A binder for this site has to cover exposed nonpolar side chains while accommodating the acidic groups beside them. The target is the biotin carboxyl carrier protein of acetyl-CoA carboxylase from Saccharopolyspora erythraea, and the binder is a helical miniprotein of 93 residues. All structures and outcomes here are computed predictions, with nothing measured.

Target sequence: MKATSEGVFYRRPAPDADPYVAEGGHVDAGQTVGVIETMKTYSQVRTESSGTAARFLLDDGEEVRTGQNLLEVDDE

Starting binder: SNEEAARDAKSLRKMERAEAIIEFVSEWLDSAESGGPGGLEEIPFAKFVLRFYALDAKKIAKNPKFKKRAEKILKRALAALERLEKLEKKLNQ

Co-folded model of the target and the binder:
């Protein structure tokens, strides 16, 4: 699963919150798994497929480029 | 080492981003608190980023190289968050 924009990636809605989805957790198509922040705004990162969120390749506060892999989803 | 230099560069970029965001949010708050146009939509974004930048500043402040700058960022981020909470309550009345 690849980033559609550049900015800073976050796995959770706040520093003291649980991630939107844990590694090994199930995801439905269209489910929010993160946020990308671009200095003046942010947007949700949503999956296109259902499956298992096997591995996040970035963590909170890490810079991301367009096309960079964010999450490995294992299809059901 | 190369790993230390990479870590320092990452901390510097985080501090630069935090300083820019705090300045932007502070200027917006000055306007909104004086009766200027201010939307509830901007508050969630500002709170989201400032919470993360405050956490990052706390972590960076543990490094003596950056302690003074990072502590200033932390103090400013927390002050801006307090102003945002007060404004949010006012706008929701």
């Amino acid at each position: 699963m690849k980033a559609t924009s550049e900015g800073v990636f976050y796995r959770r809605p706040a520093p003291d919150a649980d991630p939107y989805v844990a590694e090994g957790g199930h995801v439905d198509a269209g489910q929010t798994v993160g946020v990308i922040e671009t200095m003046k705004t942010y947007s949700q990162v949503r999956t296109e497929s259902s499956g298992t969120a096997a591995r996040f390749l970035l963590d909170d506060g890490e810079e991301v480029r367009t096309g960079q892999n964010l999450l490995e989803v294992d299809d059901e | 080492s190369n790993e230390e230099a990479a870590r320092d560069a990452k901390s510097l970029r985080k501090m630069e981003r935090a300083e820019a965001i705090i300045e932007f949010v502070s200027e917006w708050l000055d306007s909104a608190e004086s009766g200027g146009p201010g939307g509830l939509e901007e508050i969630p974004f500002a709170k989201f980023v400032l919470r993360f930048y405050a956490l990052d500043a706390k972590k960076i402040a543990k490094n003596p190289k950056f302690k003074k700058r990072a502590e200033k960022i932390l103090k400013r981020a927390l002050a801006a968050l307090e102003r945002l909470e007060k404004l949010e309550k006012k706008l929701n009345q």

In the starting model, the binder's first helix pairs K10, R13 and R17 with target E62, E63 and E37, respectively, and rests I21 on target M39. On its second helix, F45 lies along target residues E37 to Y42, F48 and F52 flank target Y10, and Y53 hydrogen-bonds to target E37. Every mutation is in the binder, and each variant is compared with the working design, the best found up to that point.

## Variant 1: M15L + F24Y

The predicted verdict on M15L + F24Y is an improved binder. Both positions are on the first helix, and neither holds a steady contact with the target before or after, so the interface offers no explanation. This variant becomes the working design.

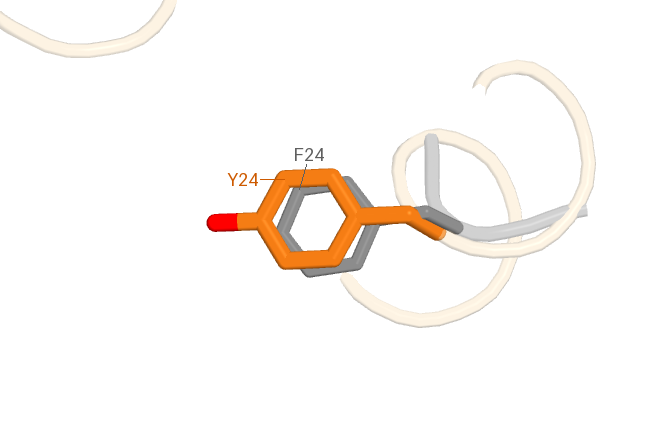
F24Y, with no target residue near enough to draw; close-ups show the old side chain in gray, the new in orange and target residues in blue. Only one of the repeated predictions is pictured each time, with dashes for its possible hydrogen bonds; a bond that most other predictions lack is treated as absent in the text.

## Variant 2: R17K + F48L

The outcome of R17K + F48L is a predicted loss of binding. Arginine lay against target V8 and M39 and paired with E37, whereas lysine only grazes V8 and E63. Leucine keeps target Y10, P13 and V35 but loses Y42. The binder shifts, drawing its F45 away from target E37, K40 and T41. Keeping charge and hydrophobicity is apparently insufficient when the shapes change.

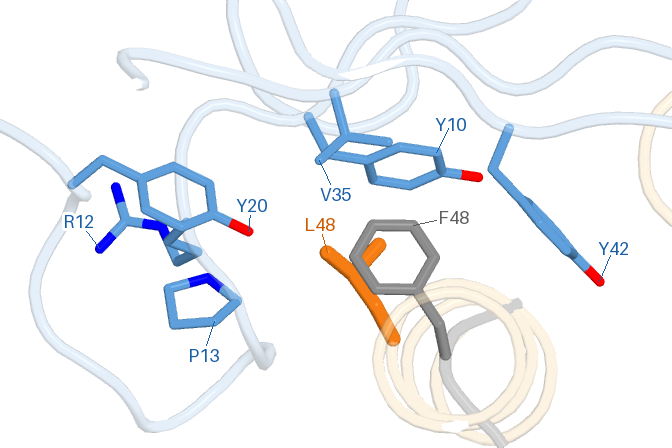
F48L among target Y10, P13, V35 and Y42.

## Variant 3: A20K + F48Y

Introduced together, A20K + F48Y are predicted to be neutral for binding. Lysine makes fuller contact with target M39 than alanine did. Tyrosine preserves the ring's packing and adds a hydrogen bond to the backbone of target R12. The site seems to accept a hydroxyl, but the extra contacts bring no net benefit, and neither mutation is kept.

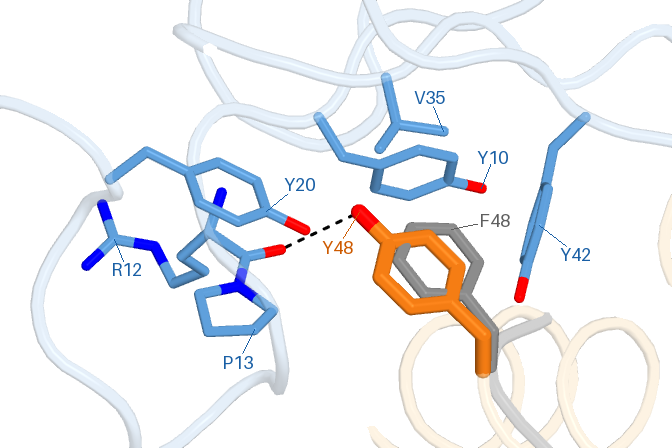
F48Y with target Y10, R12, P13, V35 and Y42.

## Variant 4: R17L + Y53R

For R17L + Y53R, the computed verdict is a severely impaired binder. No reliable pose emerges, so the new contacts are unknown. Both original residues engaged target E37. Leucine cannot form a salt bridge, and an arginine on the second helix evidently does not compensate.

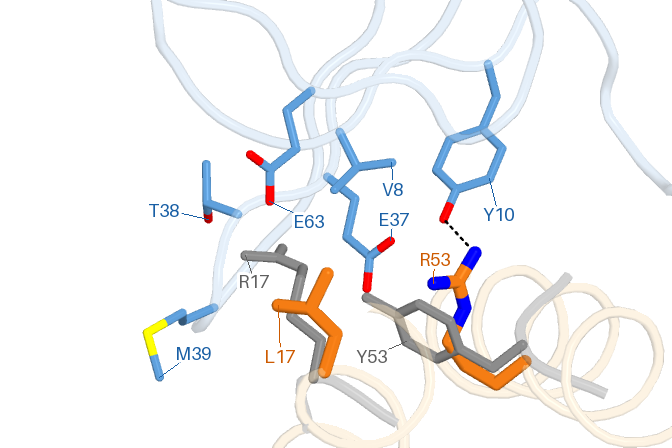
R17L + Y53R near target V8, Y10, E37 and M39.

## Variant 5: F45D + F52L

F45D + F52L results in a large predicted loss of binding, with the binder's placement uncertain. Aspartate would put a negative charge where a ring lay beside target E37 and M39. Leucine offers less surface to target Y10 and the R12 to P15 loop. Either could be responsible.

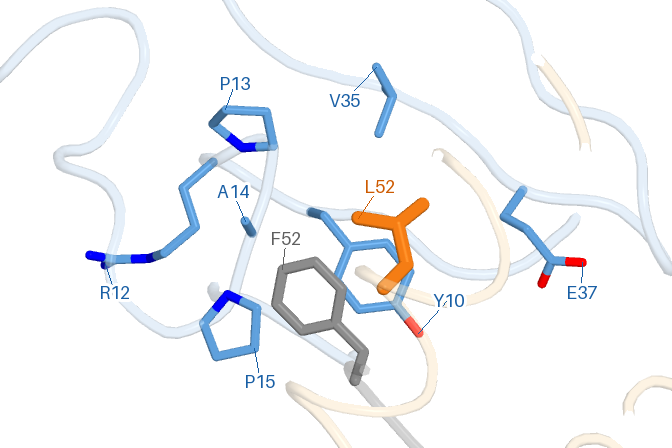
F52L beside target Y10, R12, A14 and P15.

## Variant 6: F45E + F48W

In this binder, F45E + F48W is a major predicted setback, and no dependable complex forms in the model. An acid at position 45 again risks repelling target E37. Tryptophan may also be too bulky for the space phenylalanine fills among target Y10, P13, V35 and Y42.

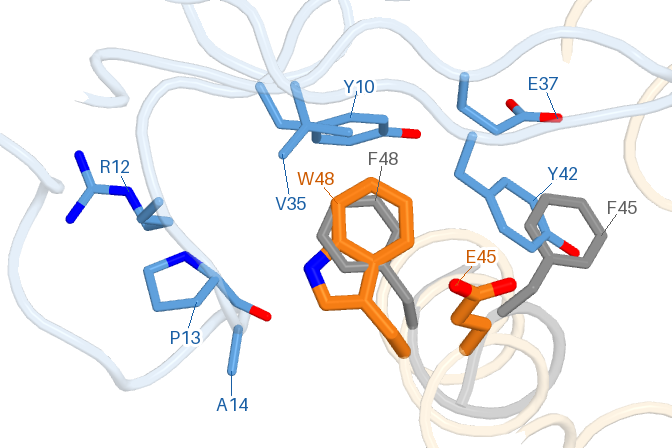
F45E + F48W with target Y10, P13, V35, E37 and Y42.

## Variant 7: R13N + F48H

The prediction for R13N + F48H is a much weaker binder, without a trustworthy pose. Asparagine gives up the charge that paired with target E63. Histidine is aromatic, but smaller and more polar than phenylalanine, and plausibly a poor match for target P13 and V35.

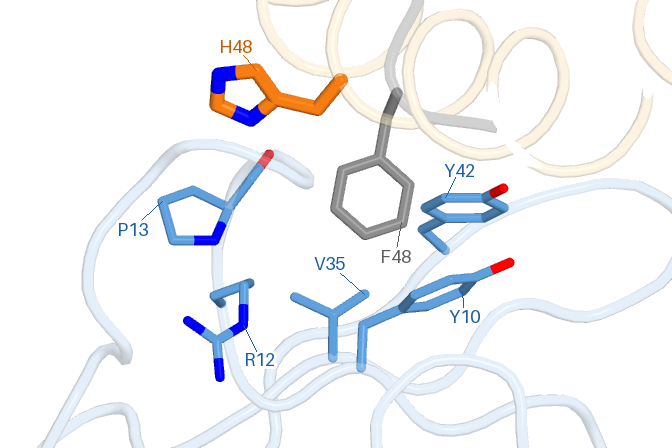
F48H surrounded by target Y10, P13, V35 and Y42.

## Variant 8: I21F + R51E

The outcome of I21F + R51E is a steep drop in predicted binding, leaving the pose unresolved. Isoleucine rested on target M39, where a rigid ring might not fit. Arginine lay against target P15, and glutamate both shortens that side chain and adds negative charge opposite an acidic protein.

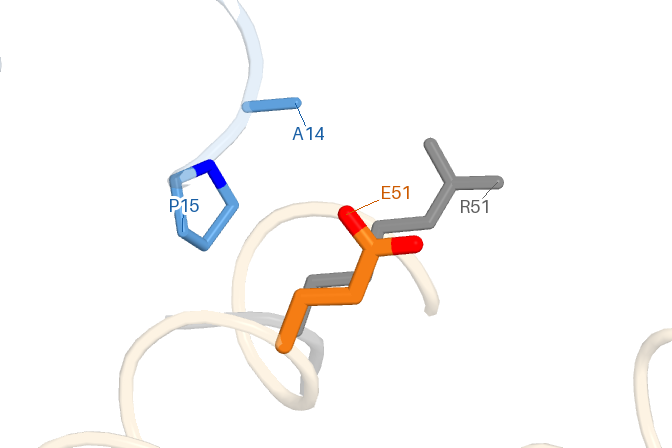
R51E next to target A14 and P15.

## Variant 9: P44N + F45T

P44N + F45T is expected to set binding back severely. Position 44 only brushes target Y42 with either side chain. Threonine retains target T41 and Y42 but loses the ring's contacts with E37, M39 and K40. That lost coverage is the likelier cause, suggesting that position 45 needs a broad side chain.

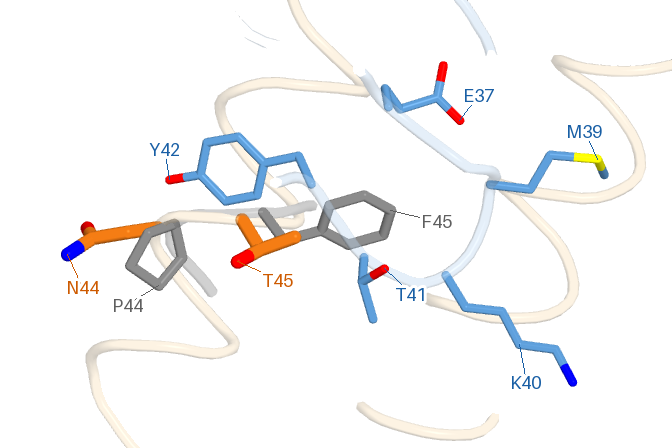
P44N + F45T along target E37, M39, K40, T41 and Y42.

## Variant 10: K14E + R17V

The modelled verdict on K14E + R17V is a badly impaired binder, which cannot be placed with confidence. Lysine only skimmed target G61, but its replacement brings an acid toward the target's acidic D60 to E63 stretch. Valine lacks both the reach and the charge that arginine used at target E37.

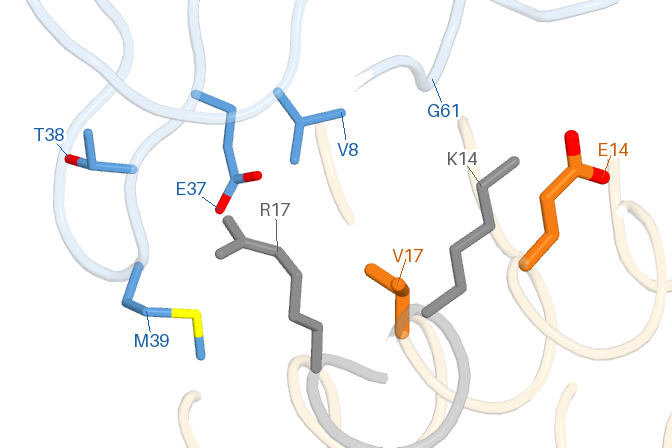
K14E + R17V near target V8, E37, M39 and G61.

## Variant 11: R13F + F45W

R13F + F45W yields no real change in predicted binding. Phenylalanine trades the salt bridge to target E63 for packing against V8 and E63. Tryptophan covers the same target residues as the old ring and adds hydrogen bonds to E37 and the T38 backbone, while binder Y53 loses its bond to E37. Gains and losses may cancel, and the working design stays as it is.

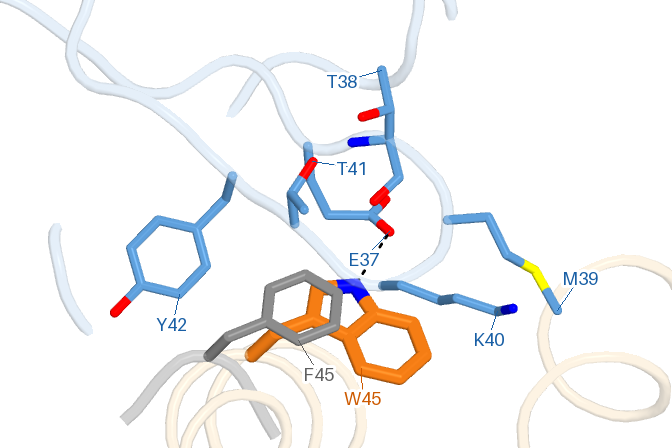
F45W against target E37, T38, M39, K40, T41 and Y42.

## Variant 12: K10M + R17Y

Together, K10M + R17Y are a large setback for predicted binding, and no credible pose remains. These first-helix mutations remove the positive charges that paired with target E62 and E37. Both replacements can pack, but packing is unlikely to satisfy those carboxylates.

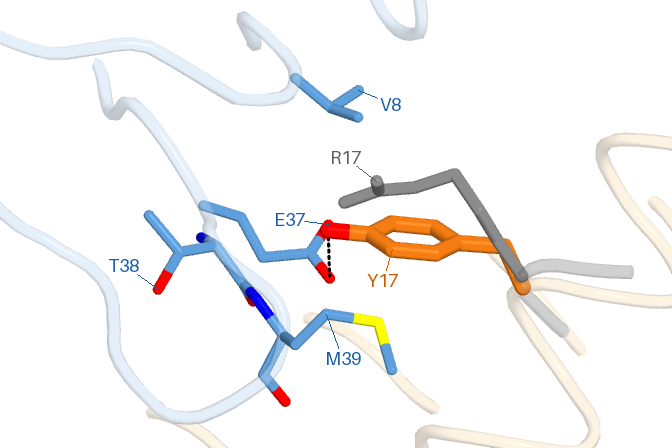
R17Y near target V8, E37, T38 and M39.

## Variant 13: P44V + Y53W

P44V + Y53W is predicted to give an impaired binder. Valine, like proline, makes only glancing contact with target Y42. Tryptophan loses tyrosine's hydrogen bond to target E37 and merely brushes Y10. The missing bond may matter here because, unlike in variant 11, no new donor takes over.

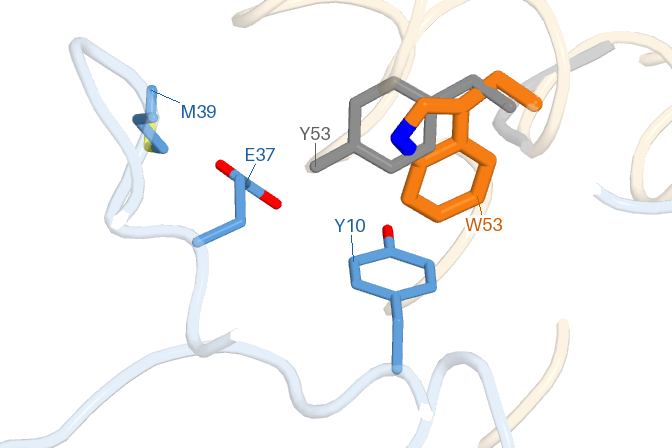
Y53W with target Y10, E37 and M39.

## Variant 14: E42Q + L55F

The outcome of E42Q + L55F, both on the second helix, is a predicted gain in binding. Glutamine removes a negative charge and lightly touches target K40. Phenylalanine takes over leucine's contact with target P15, and aromatic faces generally suit proline rings. Binder F52 also gains target P13, and binder R17 bonds to the target's E37 backbone. Either mutation could supply the benefit, and both join the working design.

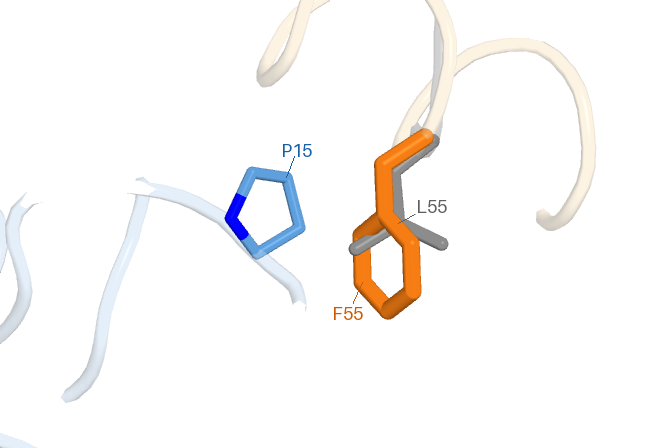
L55F against target P15.

## Variant 15: R13P + R17E

Introduced into the working design, R13P + R17E is a severe predicted setback. Proline loses the salt bridge to target E63 and may distort the first helix. Glutamate gives up arginine's hold on target V8, E37 and M39 and sits close to E63, where like charges probably repel.

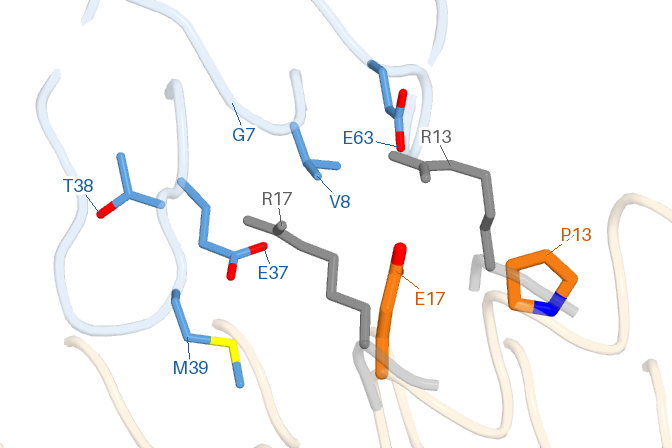
R13P + R17E opposite target V8, E37, M39 and E63.

## Variant 16: I21K + R51K

The computed verdict on I21K + R51K is an improved binder. K21 keeps isoleucine's packing on target M39, while its amine pairs with E37 and hydrogen-bonds to the T38 and M39 backbone. Binder R17 leaves target E37 and M39 for E63 and the G61 backbone, and binder Y24 settles against M39. K51 contacts target P15 as arginine did, so position 21 is the more probable source of the gain, though it is not tested alone. Both mutations are carried forward.

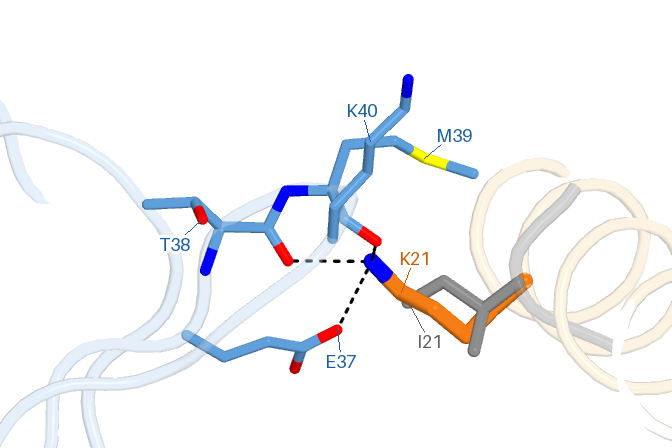
I21K with target E37, T38, M39 and K40.

## Variant 17: E27A + P44Q

E27A + P44Q leaves predicted binding essentially unchanged. Position 27 has no lasting target contact either way, and glutamine stays as peripheral to target Y42 as proline was. Binder K21 and Y53 lose their packing on target M39 and E37, respectively, at no evident cost. The pair is not adopted.

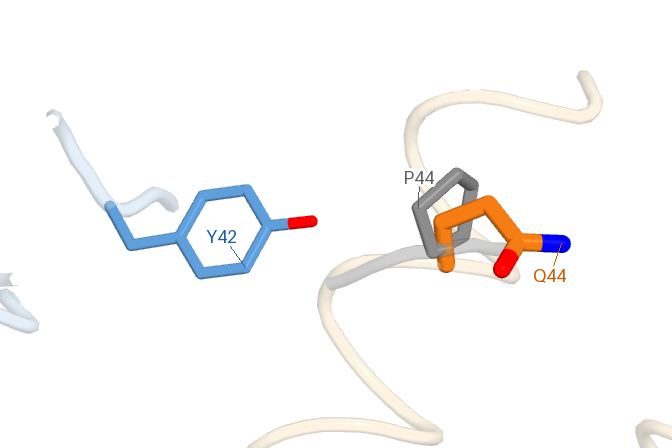
P44Q beside target Y42.

## Variant 18: A32G + L78E

A32G + L78E is a major setback for modelled binding. Neither position makes steady target contact, and the small interface changes do not account for the result. The fold may suffer, since glycine is unfavorable in the first helix and glutamate could disrupt packing of the third.

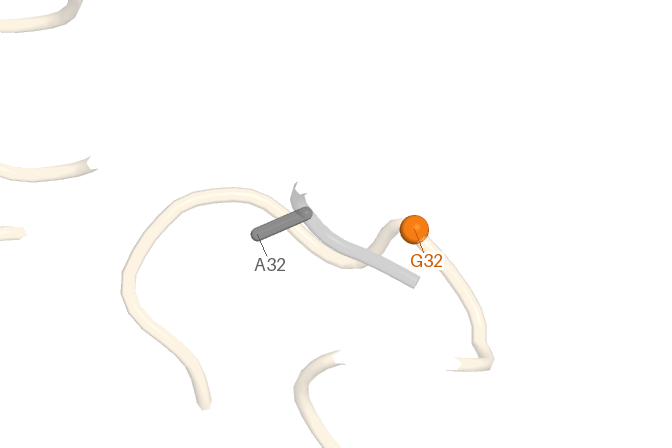
A32G, with no target residue close enough to draw.

## Variant 19: K21A + A80L

For K21A + A80L, the prediction is an impaired binder. Alanine loses the bonds to target E37, T38 and M39 and only grazes M39. Binder R17 returns from target E63 to E37, and binder Y24 loses M39. Position 80, on the third helix, stays off the interface, so the result points toward the missing lysine without isolating it.

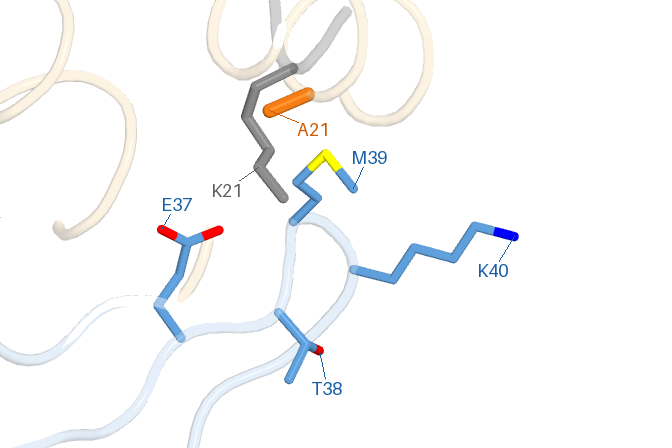
K21A facing target E37, T38, M39 and K40.

## The final design

The best design is variant 16, carrying M15L + I21K + F24Y + E42Q + R51K + L55F. It is predicted to bind far better than the starting design, with a confidently modelled interface.

Final binder: SNEEAARDAKSLRKLERAEAKIEYVSEWLDSAESGGPGGLEQIPFAKFVLKFYAFDAKKIAKNPKFKKRAEKILKRALAALERLEKLEKKLNQ

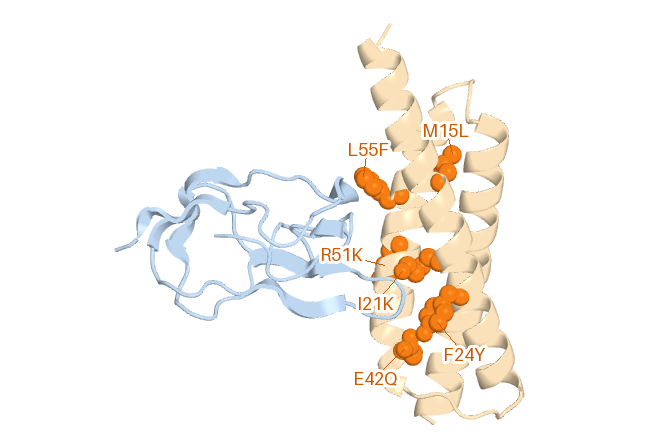
The final complex, with the target in pale blue, the binder in pale orange and the side chains that differ from the start as orange spheres.

## What this target wants

The predictions favor long, positive side chains on the first helix: K10 for target E62, R17 for E63 and the G61 backbone, and K21 for E37 and the adjacent loop. Every variant that replaces R17 fares worse, although each carries another mutation. Binder R13 looks more negotiable, since phenylalanine is tolerated there alongside F45W.

On the second helix, they favor aromatic coverage: phenylalanine or tryptophan at 45 for target K40 to Y42, phenylalanine or tyrosine at 48 for Y10, P13 and V35, and F52 and F55 around P15. Binder Y53 supplies a hydrogen bond to target E37.

The models argue against acids at binder positions 14, 17, 45 and 51, smaller side chains in place of the interface rings, and changes likely to weaken the helices or their packing. Because all mutations come in pairs, these preferences for individual positions remain inferences.